# Shaping a minibinder against a Nudix hydrolase domain-containing protein

Target sequence: MSKVVRVGVGVIIKRGNQILLGERIGAHGANTWATPGGHLEFGESIESCAAREVLEETGLTVEDVKQVGFTNDLFEREDKHYITIFVEARCDEGDAQILEPHKCKQWQWFTWDNLPQPLFIPMVNLIEANPTHFNAEI

Starting minibinder, 85 residues: NPYDDANMTPEMRKRHIAIIAGFMRYVYEYHLKYGSPDQTDEEKEAERQFNLGIAKGLWKKYGFARSLQKLTERLLEKFYFVPPY

The predicted pose of the binder on its target:
């Protein structure tokens, strides 16, 4: 069987100087903290995917979706390969709900200078590739 | 018409999202108790249809807008058939 490269979208949801992260369960990267996100579907724009996945996972509605970069992530243990497209988006109101409780244990807001550990590997790779951008306090 | 998105107030949307969250927690707990990690696609579909029937009752009881009905259906599909990432 041939191996495939998958495309994911990760959504950095900003609220003031904080971003939303959730504790992953049930899949590769379990027990790490990640942005909301999911697979890019055929025919779907990156921005539509981002808004859809945020709504599906948290019940939140985001605005001002902007692409900020991508990472090339090989999960050698799980034999999976992802290109993860990261977007930033804004959400000033509402509580994140756990709408997919088999995939996410909790949602919390963090400042950039106090991110939880461990982070989901694509998030680590994004930050390491752009240390000045993501290390600024807001 | 309670099923029309144009008639959904911000308060109704907030309440309905909370109901969906409770329903999805119920689905997860139901699956842990009565499901199996080795379920066939037919068994998953049967369980999905059972829980969809409960969701339809909630939509009628609380007057869910169509967009929220569709969200609930999508969440049920993702629970049973879409990988976690």
């Amino acid at each position: 069987m041939s191996k495939v490269v998958r495309v994911g979208v990760g959504v950095i949801i900003k609220r003031g100087n904080q971003i939303l992260l959730g504790e992953r369960i049930g899949a590769h990267g379990a027990n790490t903290w990640a942005t909301p996100g999911g697979h890019l579907e055929f025919g779907e724009s990156i921005e539509s995917c981002a808004a859809r996945e945020v709504l599906e996972e948290t019940g939140l509605t985001v605005e001002d979706v902007k692409q900020v970069g991508f990472t090339n992530d090989l999960f050698e243990r799980e034999d999976k390969h992802y290109i993860t497209i990261f977007v930033e988006a804004r959400c000033d109101e509402g509580d994140a709900q756990i709408l997919e409780p088999h995939k996410c244990k909790q949602w919390q807001w963090f400042t950039w200078d106090n991110l939880p550990q461990p982070l989901f590997i694509p998030m680590v790779n994004l930050i390491e590739a752009n240390p000045t951008h993501f290390n600024a306090e807001i | 018409n309670p099923y029309d998105d144009a008639n959904m107030t911000p308060e109704m949307r907030k309440r309905h999202i909370a109901i969906i969250a409770g329903f999805m927690r119920y689905v997860y707990e139901y699956h842990l108790k009565y499901g199996s990690p080795d379920q066939t696609d037919e068994e998953k579909e049967a369980e999905r249809q059972f829980n969809l029937g409960i969701a339809k009752g909630l939509w009628k009881k609380y007057g869910f807008a169509r967009s929220l009905q569709k969200l609930t259906e999508r969440l049920l599909e993702k629970f049973y058939f879409v990988p976690p990432y």

The site on this Nudix hydrolase domain-containing protein has three main parts. A target helix presents acidic Glu53 and Glu56 beside Leu55, a loop from Gln97 to Lys103 offers surface for packing, and a patch around His39, Tyr82 and Phe120 is rich in rings. The binder meets the first two with helices 1 and 3, and the third with its C-terminal loop. Every structure and every effect on binding here comes from calculation rather than experiment.

The starting design serves as the current lead until a mutation improves on it.

## The contact faces of binder helices 1 and 3

What does Ile17→Met do in binder helix 1?

Predicted affinity falls sharply. In the current lead, Ile17 rests against target Gly59 and Gln97, whereas the methionine design cannot be placed reliably on the target. A compact, branched side chain may suit this spot better than a longer, flexible one.

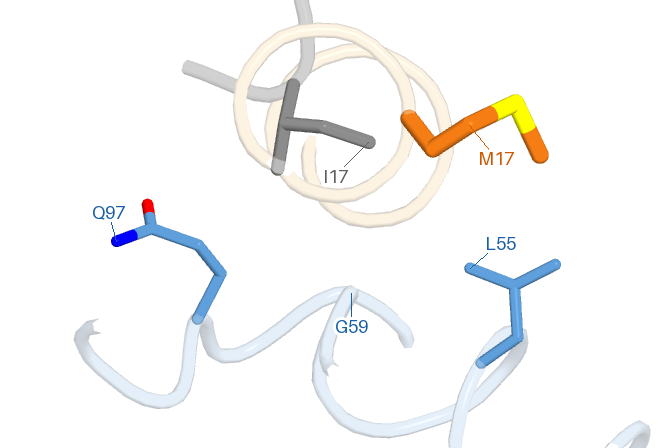
Ile17→Met is laid onto the lead's pose near target Leu55, Gly59 and Gln97, with the old side chain gray, the new one orange and target residues blue. Dashes in these pictures mark polar contacts in a single prediction; the text counts only contacts that most of the models share.

How does Lys78→Glu fare in binder helix 3?

The calculation strongly disfavors it. Although near the target's positive Arg52 and Lys103, Lys78 forms salt bridges with target Glu53, Glu56 and Glu100. No dependable complex emerges with glutamate, probably because this acidic cluster repels another negative charge.

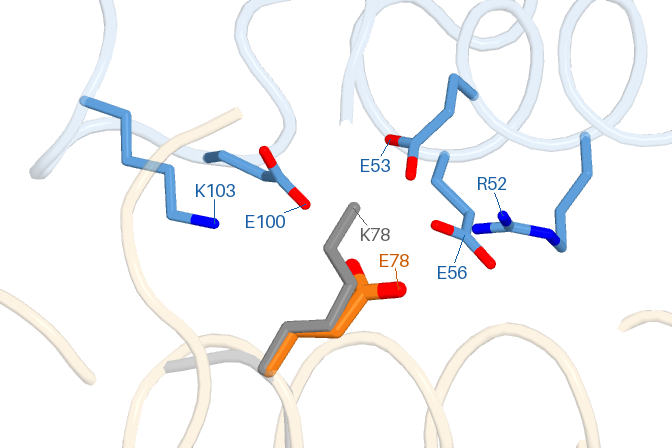
Lys78→Glu is overlaid on the lead's pose among target Arg52, Glu53, Glu56, Glu100 and Lys103.

What follows from Leu71→Phe, also in helix 3?

This design is predicted to bind far worse. Leu71 lies against target Leu55 and Glu56. Phenylalanine keeps the position hydrophobic but leaves the binder's placement uncertain, which suggests that hydrophobicity alone is not enough here.

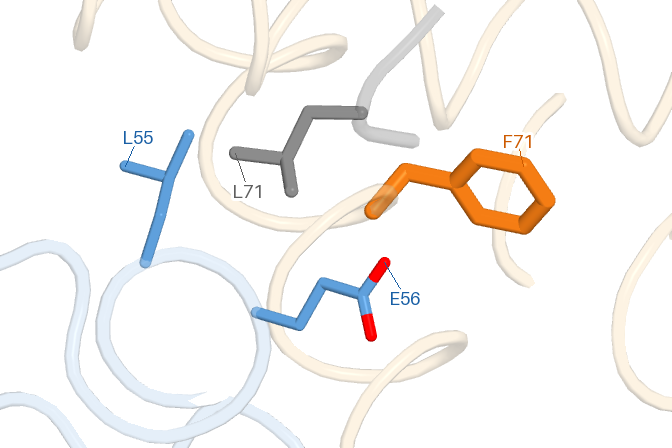
Leu71→Phe is superimposed on the lead's pose beside target Leu55 and Glu56.

How does the binder respond to Phe79→Lys in the same helix?

Its predicted affinity drops steeply. Phe79 sits against target His102, and the lysine design has no trustworthy bound arrangement. A flexible, charged chain is plausibly a poor substitute for the broad surface that phenylalanine offers the histidine ring.

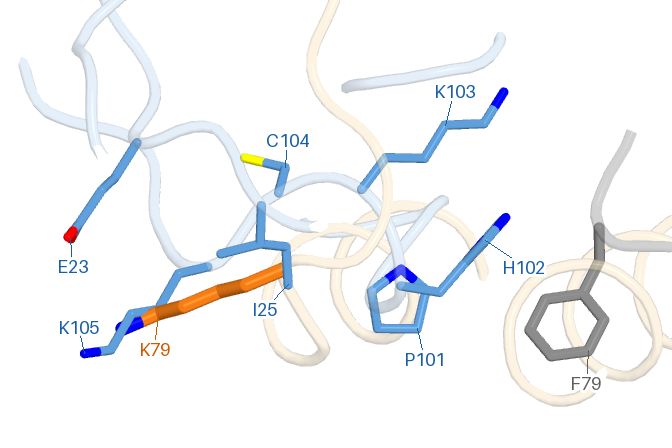
Phe79→Lys is drawn on the lead's pose near target Pro101, His102 and Lys103.

What is the effect of Arg13→Leu in binder helix 1?

The mutation is heavily disfavored by the calculation. Arg13 hydrogen-bonds to target Thr61 and the backbone of target Gly59. Leucine removes polar groups, charge and reach together, and without a reliable model of the complex it is unclear which loss matters.

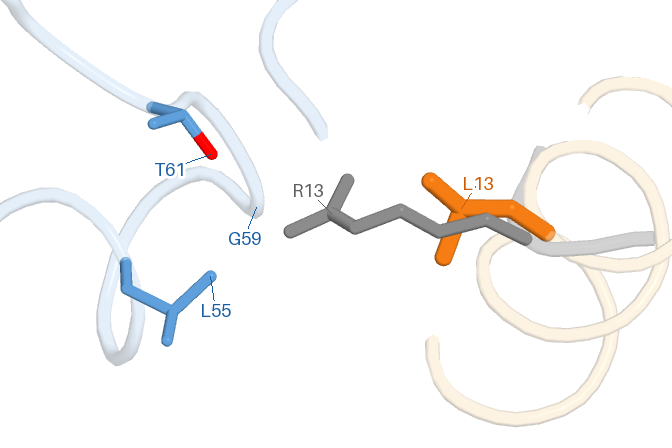
Arg13→Leu is laid onto the lead's pose beside target Leu55, Gly59 and Thr61.

Where does Leu75→Val, in binder helix 3, leave predicted affinity?

It falls far below that of the current lead. Leu75 nestles among target Glu56, Leu99 and Glu100, while the valine design finds no convincing placement. Valine is shorter and less comfortable in a helix, so it may fail to fill the space between the target's helix and loop.

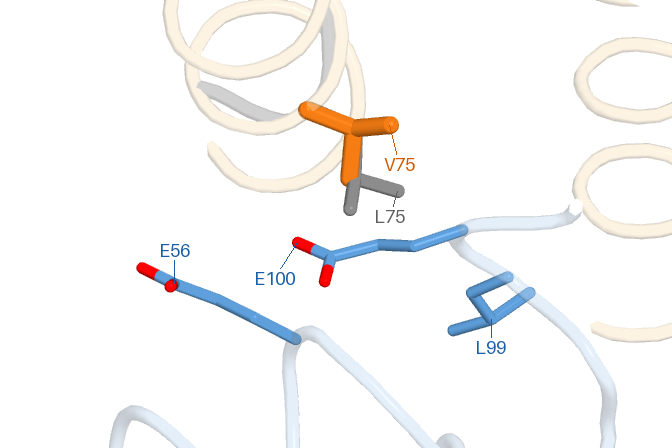
Leu75→Val is overlaid on the lead's pose with target Glu56, Leu99 and Glu100.

What happens with Lys78→Ser in that helix?

The design is predicted to bind much worse. Serine cannot replace lysine's salt bridges to target Glu53, Glu56 and Glu100, and the docking becomes uncertain. Taken with the glutamate result, this suggests that avoiding repulsion is insufficient and that the acidic cluster needs a positive partner.

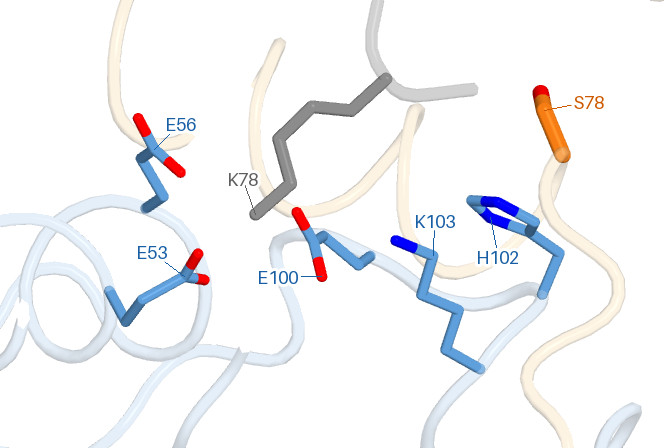
Lys78→Ser is set on the lead's pose among target Glu53, Glu56, Glu100, His102 and Lys103.

## Along the target loop from Gln97 to Glu100

How does Ala21→Ser in binder helix 1 compare with the current lead, still the starting design?

Predicted affinity falls by a wide margin. Ala21 fits against target Gln97, but serine only grazes target Gln97, Ile98 and Leu99. Binder Ile17 also loses contact with target Gln97, and binder Met24 with target Leu99 and Pro101. A single added hydroxyl appears to disturb how this stretch of helix sits.

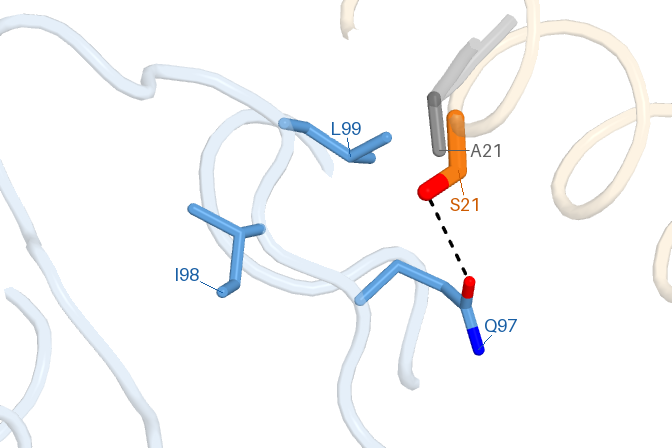
Ala21→Ser is shown beside target Gln97, Ile98 and Leu99.

What does Ala21→Asp do at the same position?

The calculation disfavors it strongly. The design has no credible bound structure to set against alanine's contact with target Gln97. Both serine and aspartate add size and polarity, so this close approach probably suits a small, nonpolar side chain.

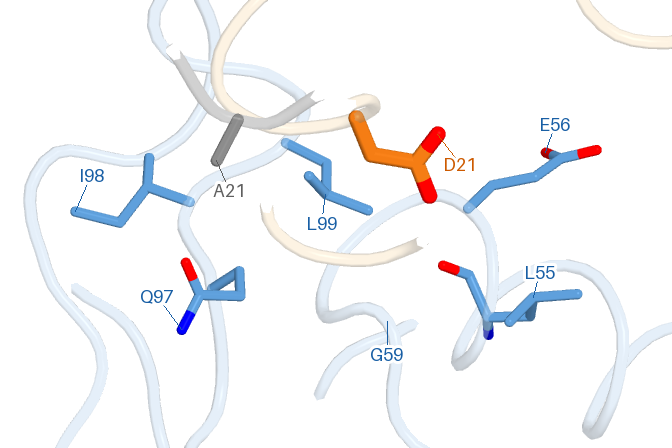
Ala21→Asp is superimposed on the lead's pose near target Leu55, Gln97, Ile98 and Leu99.

What comes of Leu75→Trp in binder helix 3?

This design is predicted to bind far worse. Tryptophan hydrogen-bonds to target Glu100 and the backbone of target Leu99, and binder Tyr85 gains contact with target Gly38. However, of leucine's packing against target Glu56, Leu99 and Glu100, only that with Glu100 remains, and binder Met24 loses contact with target Pro101. The new hydrogen bonds apparently do not repay the lost fit.

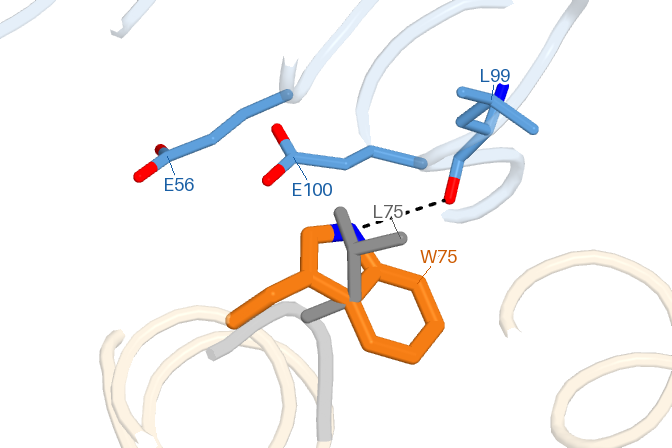
Leu75→Trp appears with target Glu56, Leu99 and Glu100.

## Binder helix 1 and the C-terminal loop

How does Arg13→Val fare in binder helix 1?

Predicted affinity falls greatly. Valine's side chain cannot make arginine's hydrogen bonds to target Gly59 and Thr61, and the complex is poorly defined. As with leucine, a shorter hydrophobic residue seems unsuitable, though this does not establish that the hydrogen bonds themselves are essential.

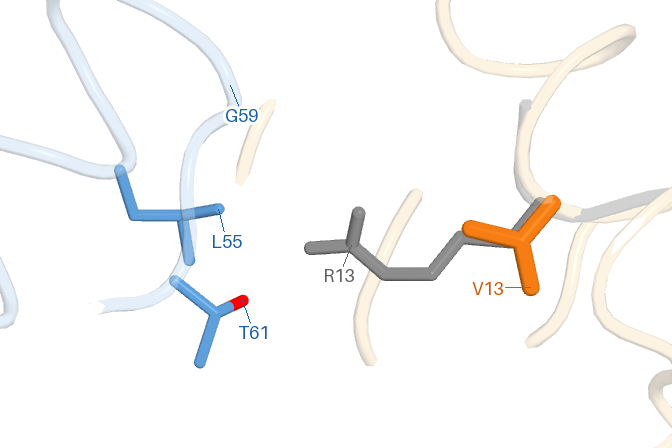
Arg13→Val is drawn on the lead's pose near target Leu55, Gly59 and Thr61.

What does Tyr85→Arg do at the binder's C-terminus?

The design is predicted to bind much worse. Tyr85 tucks among target His28, His39, Tyr82 and Phe120 and hydrogen-bonds to target Thr84. With arginine, the binder has no clear seat on the target, probably because a charged, flexible chain cannot match a ring's fit in these aromatic surroundings.

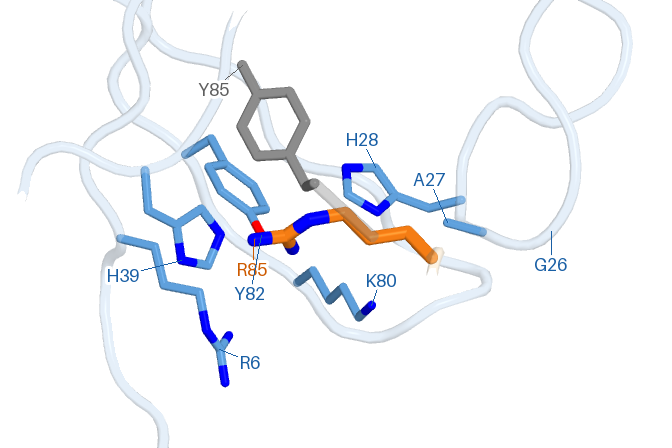
Tyr85→Arg is overlaid on the lead's pose near target Arg6, His28, His39, Lys80 and Tyr82.

What is the effect of Val82→Ile in the same binder loop?

It is strongly disfavored by the calculation. Val82 makes no consistent contact with the target, yet adding one carbon leaves the binding arrangement unresolved. The contacts do not explain this result.

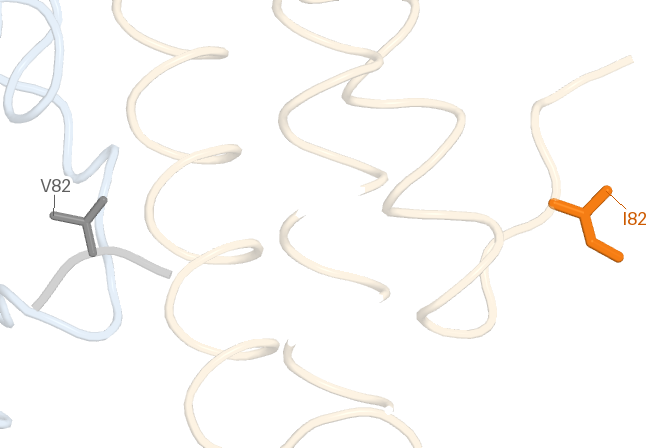
Val82→Ile is laid onto the lead's pose, with no target residue close enough to draw.

## Binder helix 3 and the C-terminal loop

How does the binder respond to Leu71→Arg in helix 3?

Predicted affinity falls steeply, and the starting design remains the current lead. Leucine's packing against target Leu55 and Glu56 gives way to a complex that cannot be modelled with confidence. A nearby glutamate is apparently no guarantee that a positive charge will help, perhaps because arginine covers target Leu55 poorly.

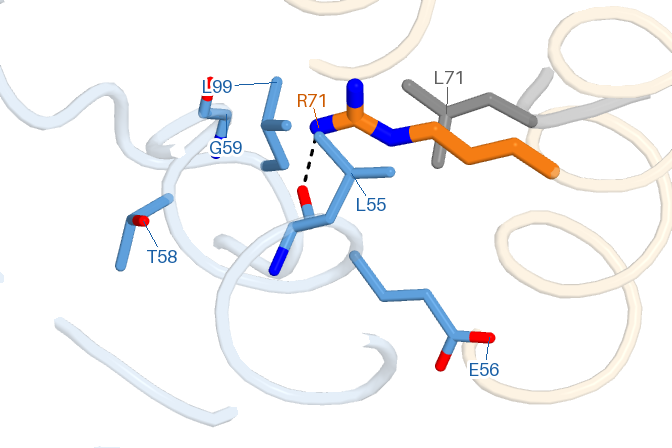
Leu71→Arg is shown with target Leu55, Glu56, Thr58, Gly59 and Leu99.

What does Leu71→Tyr do at the same position?

Predicted affinity rises, and this design becomes the current lead. Tyrosine keeps the packing against target Leu55 and Glu56, extends it to target Leu99, and hydrogen-bonds to the backbone of Leu55. Since phenylalanine fares so poorly, the hydroxyl probably makes the difference by anchoring the ring.

Elsewhere, binder Tyr85 gains contact with target Gly38, while binder Ile17 loses contact with target Gln97. Binder Arg13 gives up its hydrogen bonds to target Gly59 and Thr61, so those bonds seem dispensable, at least in this design.

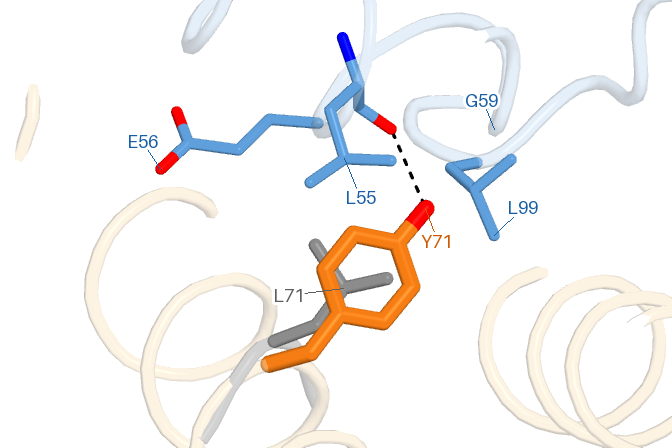
Leu71→Tyr appears beside target Leu55, Glu56, Gly59 and Leu99.

With Tyr71 in place, what follows from Pro83→Glu in the binder's C-terminal loop?

The design is predicted to bind better than the current lead and replaces it. Proline only brushes target His39. Glutamate forms salt bridges with target Arg6 and Lys80, and its backbone hydrogen-bonds to His39. The gain plausibly comes from matching these positive charges, perhaps helped by freeing the backbone from proline's ring.

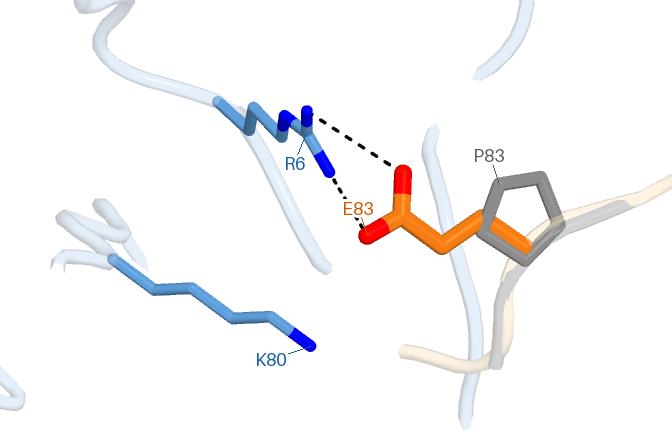
Pro83→Glu is shown with target Arg6 and Lys80.

## The whole interface

The best design carries Leu71→Tyr and Pro83→Glu. It is predicted to bind far better than the starting design, and its interface is modelled with confidence.

Final sequence: NPYDDANMTPEMRKRHIAIIAGFMRYVYEYHLKYGSPDQTDEEKEAERQFNLGIAKGLWKKYGFARSLQKYTERLLEKFYFVEPY

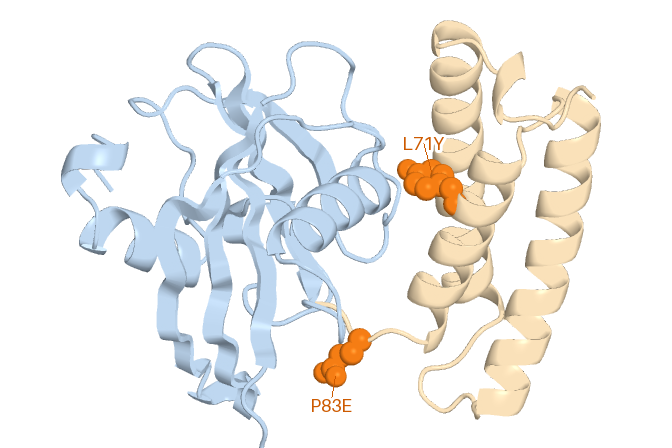
The final complex shows the target in pale blue and the binder in pale orange, with the side chains from Leu71→Tyr and Pro83→Glu as orange spheres.

On binder helix 3, the predictions favor positive charge facing the target's glutamates. Lys78 pairs with target Glu53, Glu56 and Glu100, while binder Arg74, untested by mutation, pairs with target Glu41 and Glu56. Around these charges, the preferred binder residues are tyrosine at 71 for a ring with a hydrogen-bonding tip, leucine at 75 for a medium-sized hydrophobic fit, and phenylalanine at 79 against target His102.

On helix 1, they favor keeping small Ala21 against target Gln97, with binder Ile20, Met24 and Tyr28 lining the same target loop. Arg13 and Ile17 are preferred over the replacements tried, although neither holds a steady contact in the final complex. In the binder's C-terminal loop, they favor acidic Glu83 beside target Arg6 and Lys80, and aromatic Tyr85 among target His39, Tyr82 and Phe120.

The binder changes that the predictions disfavor are removing the positive charge at 78, adding polarity at 21, shrinking or enlarging 75, placing phenylalanine or arginine at 71, and trading the rings at 79 or 85 for positive side chains. Even mutations as conservative as Ile17→Met and Val82→Ile carry a large predicted cost.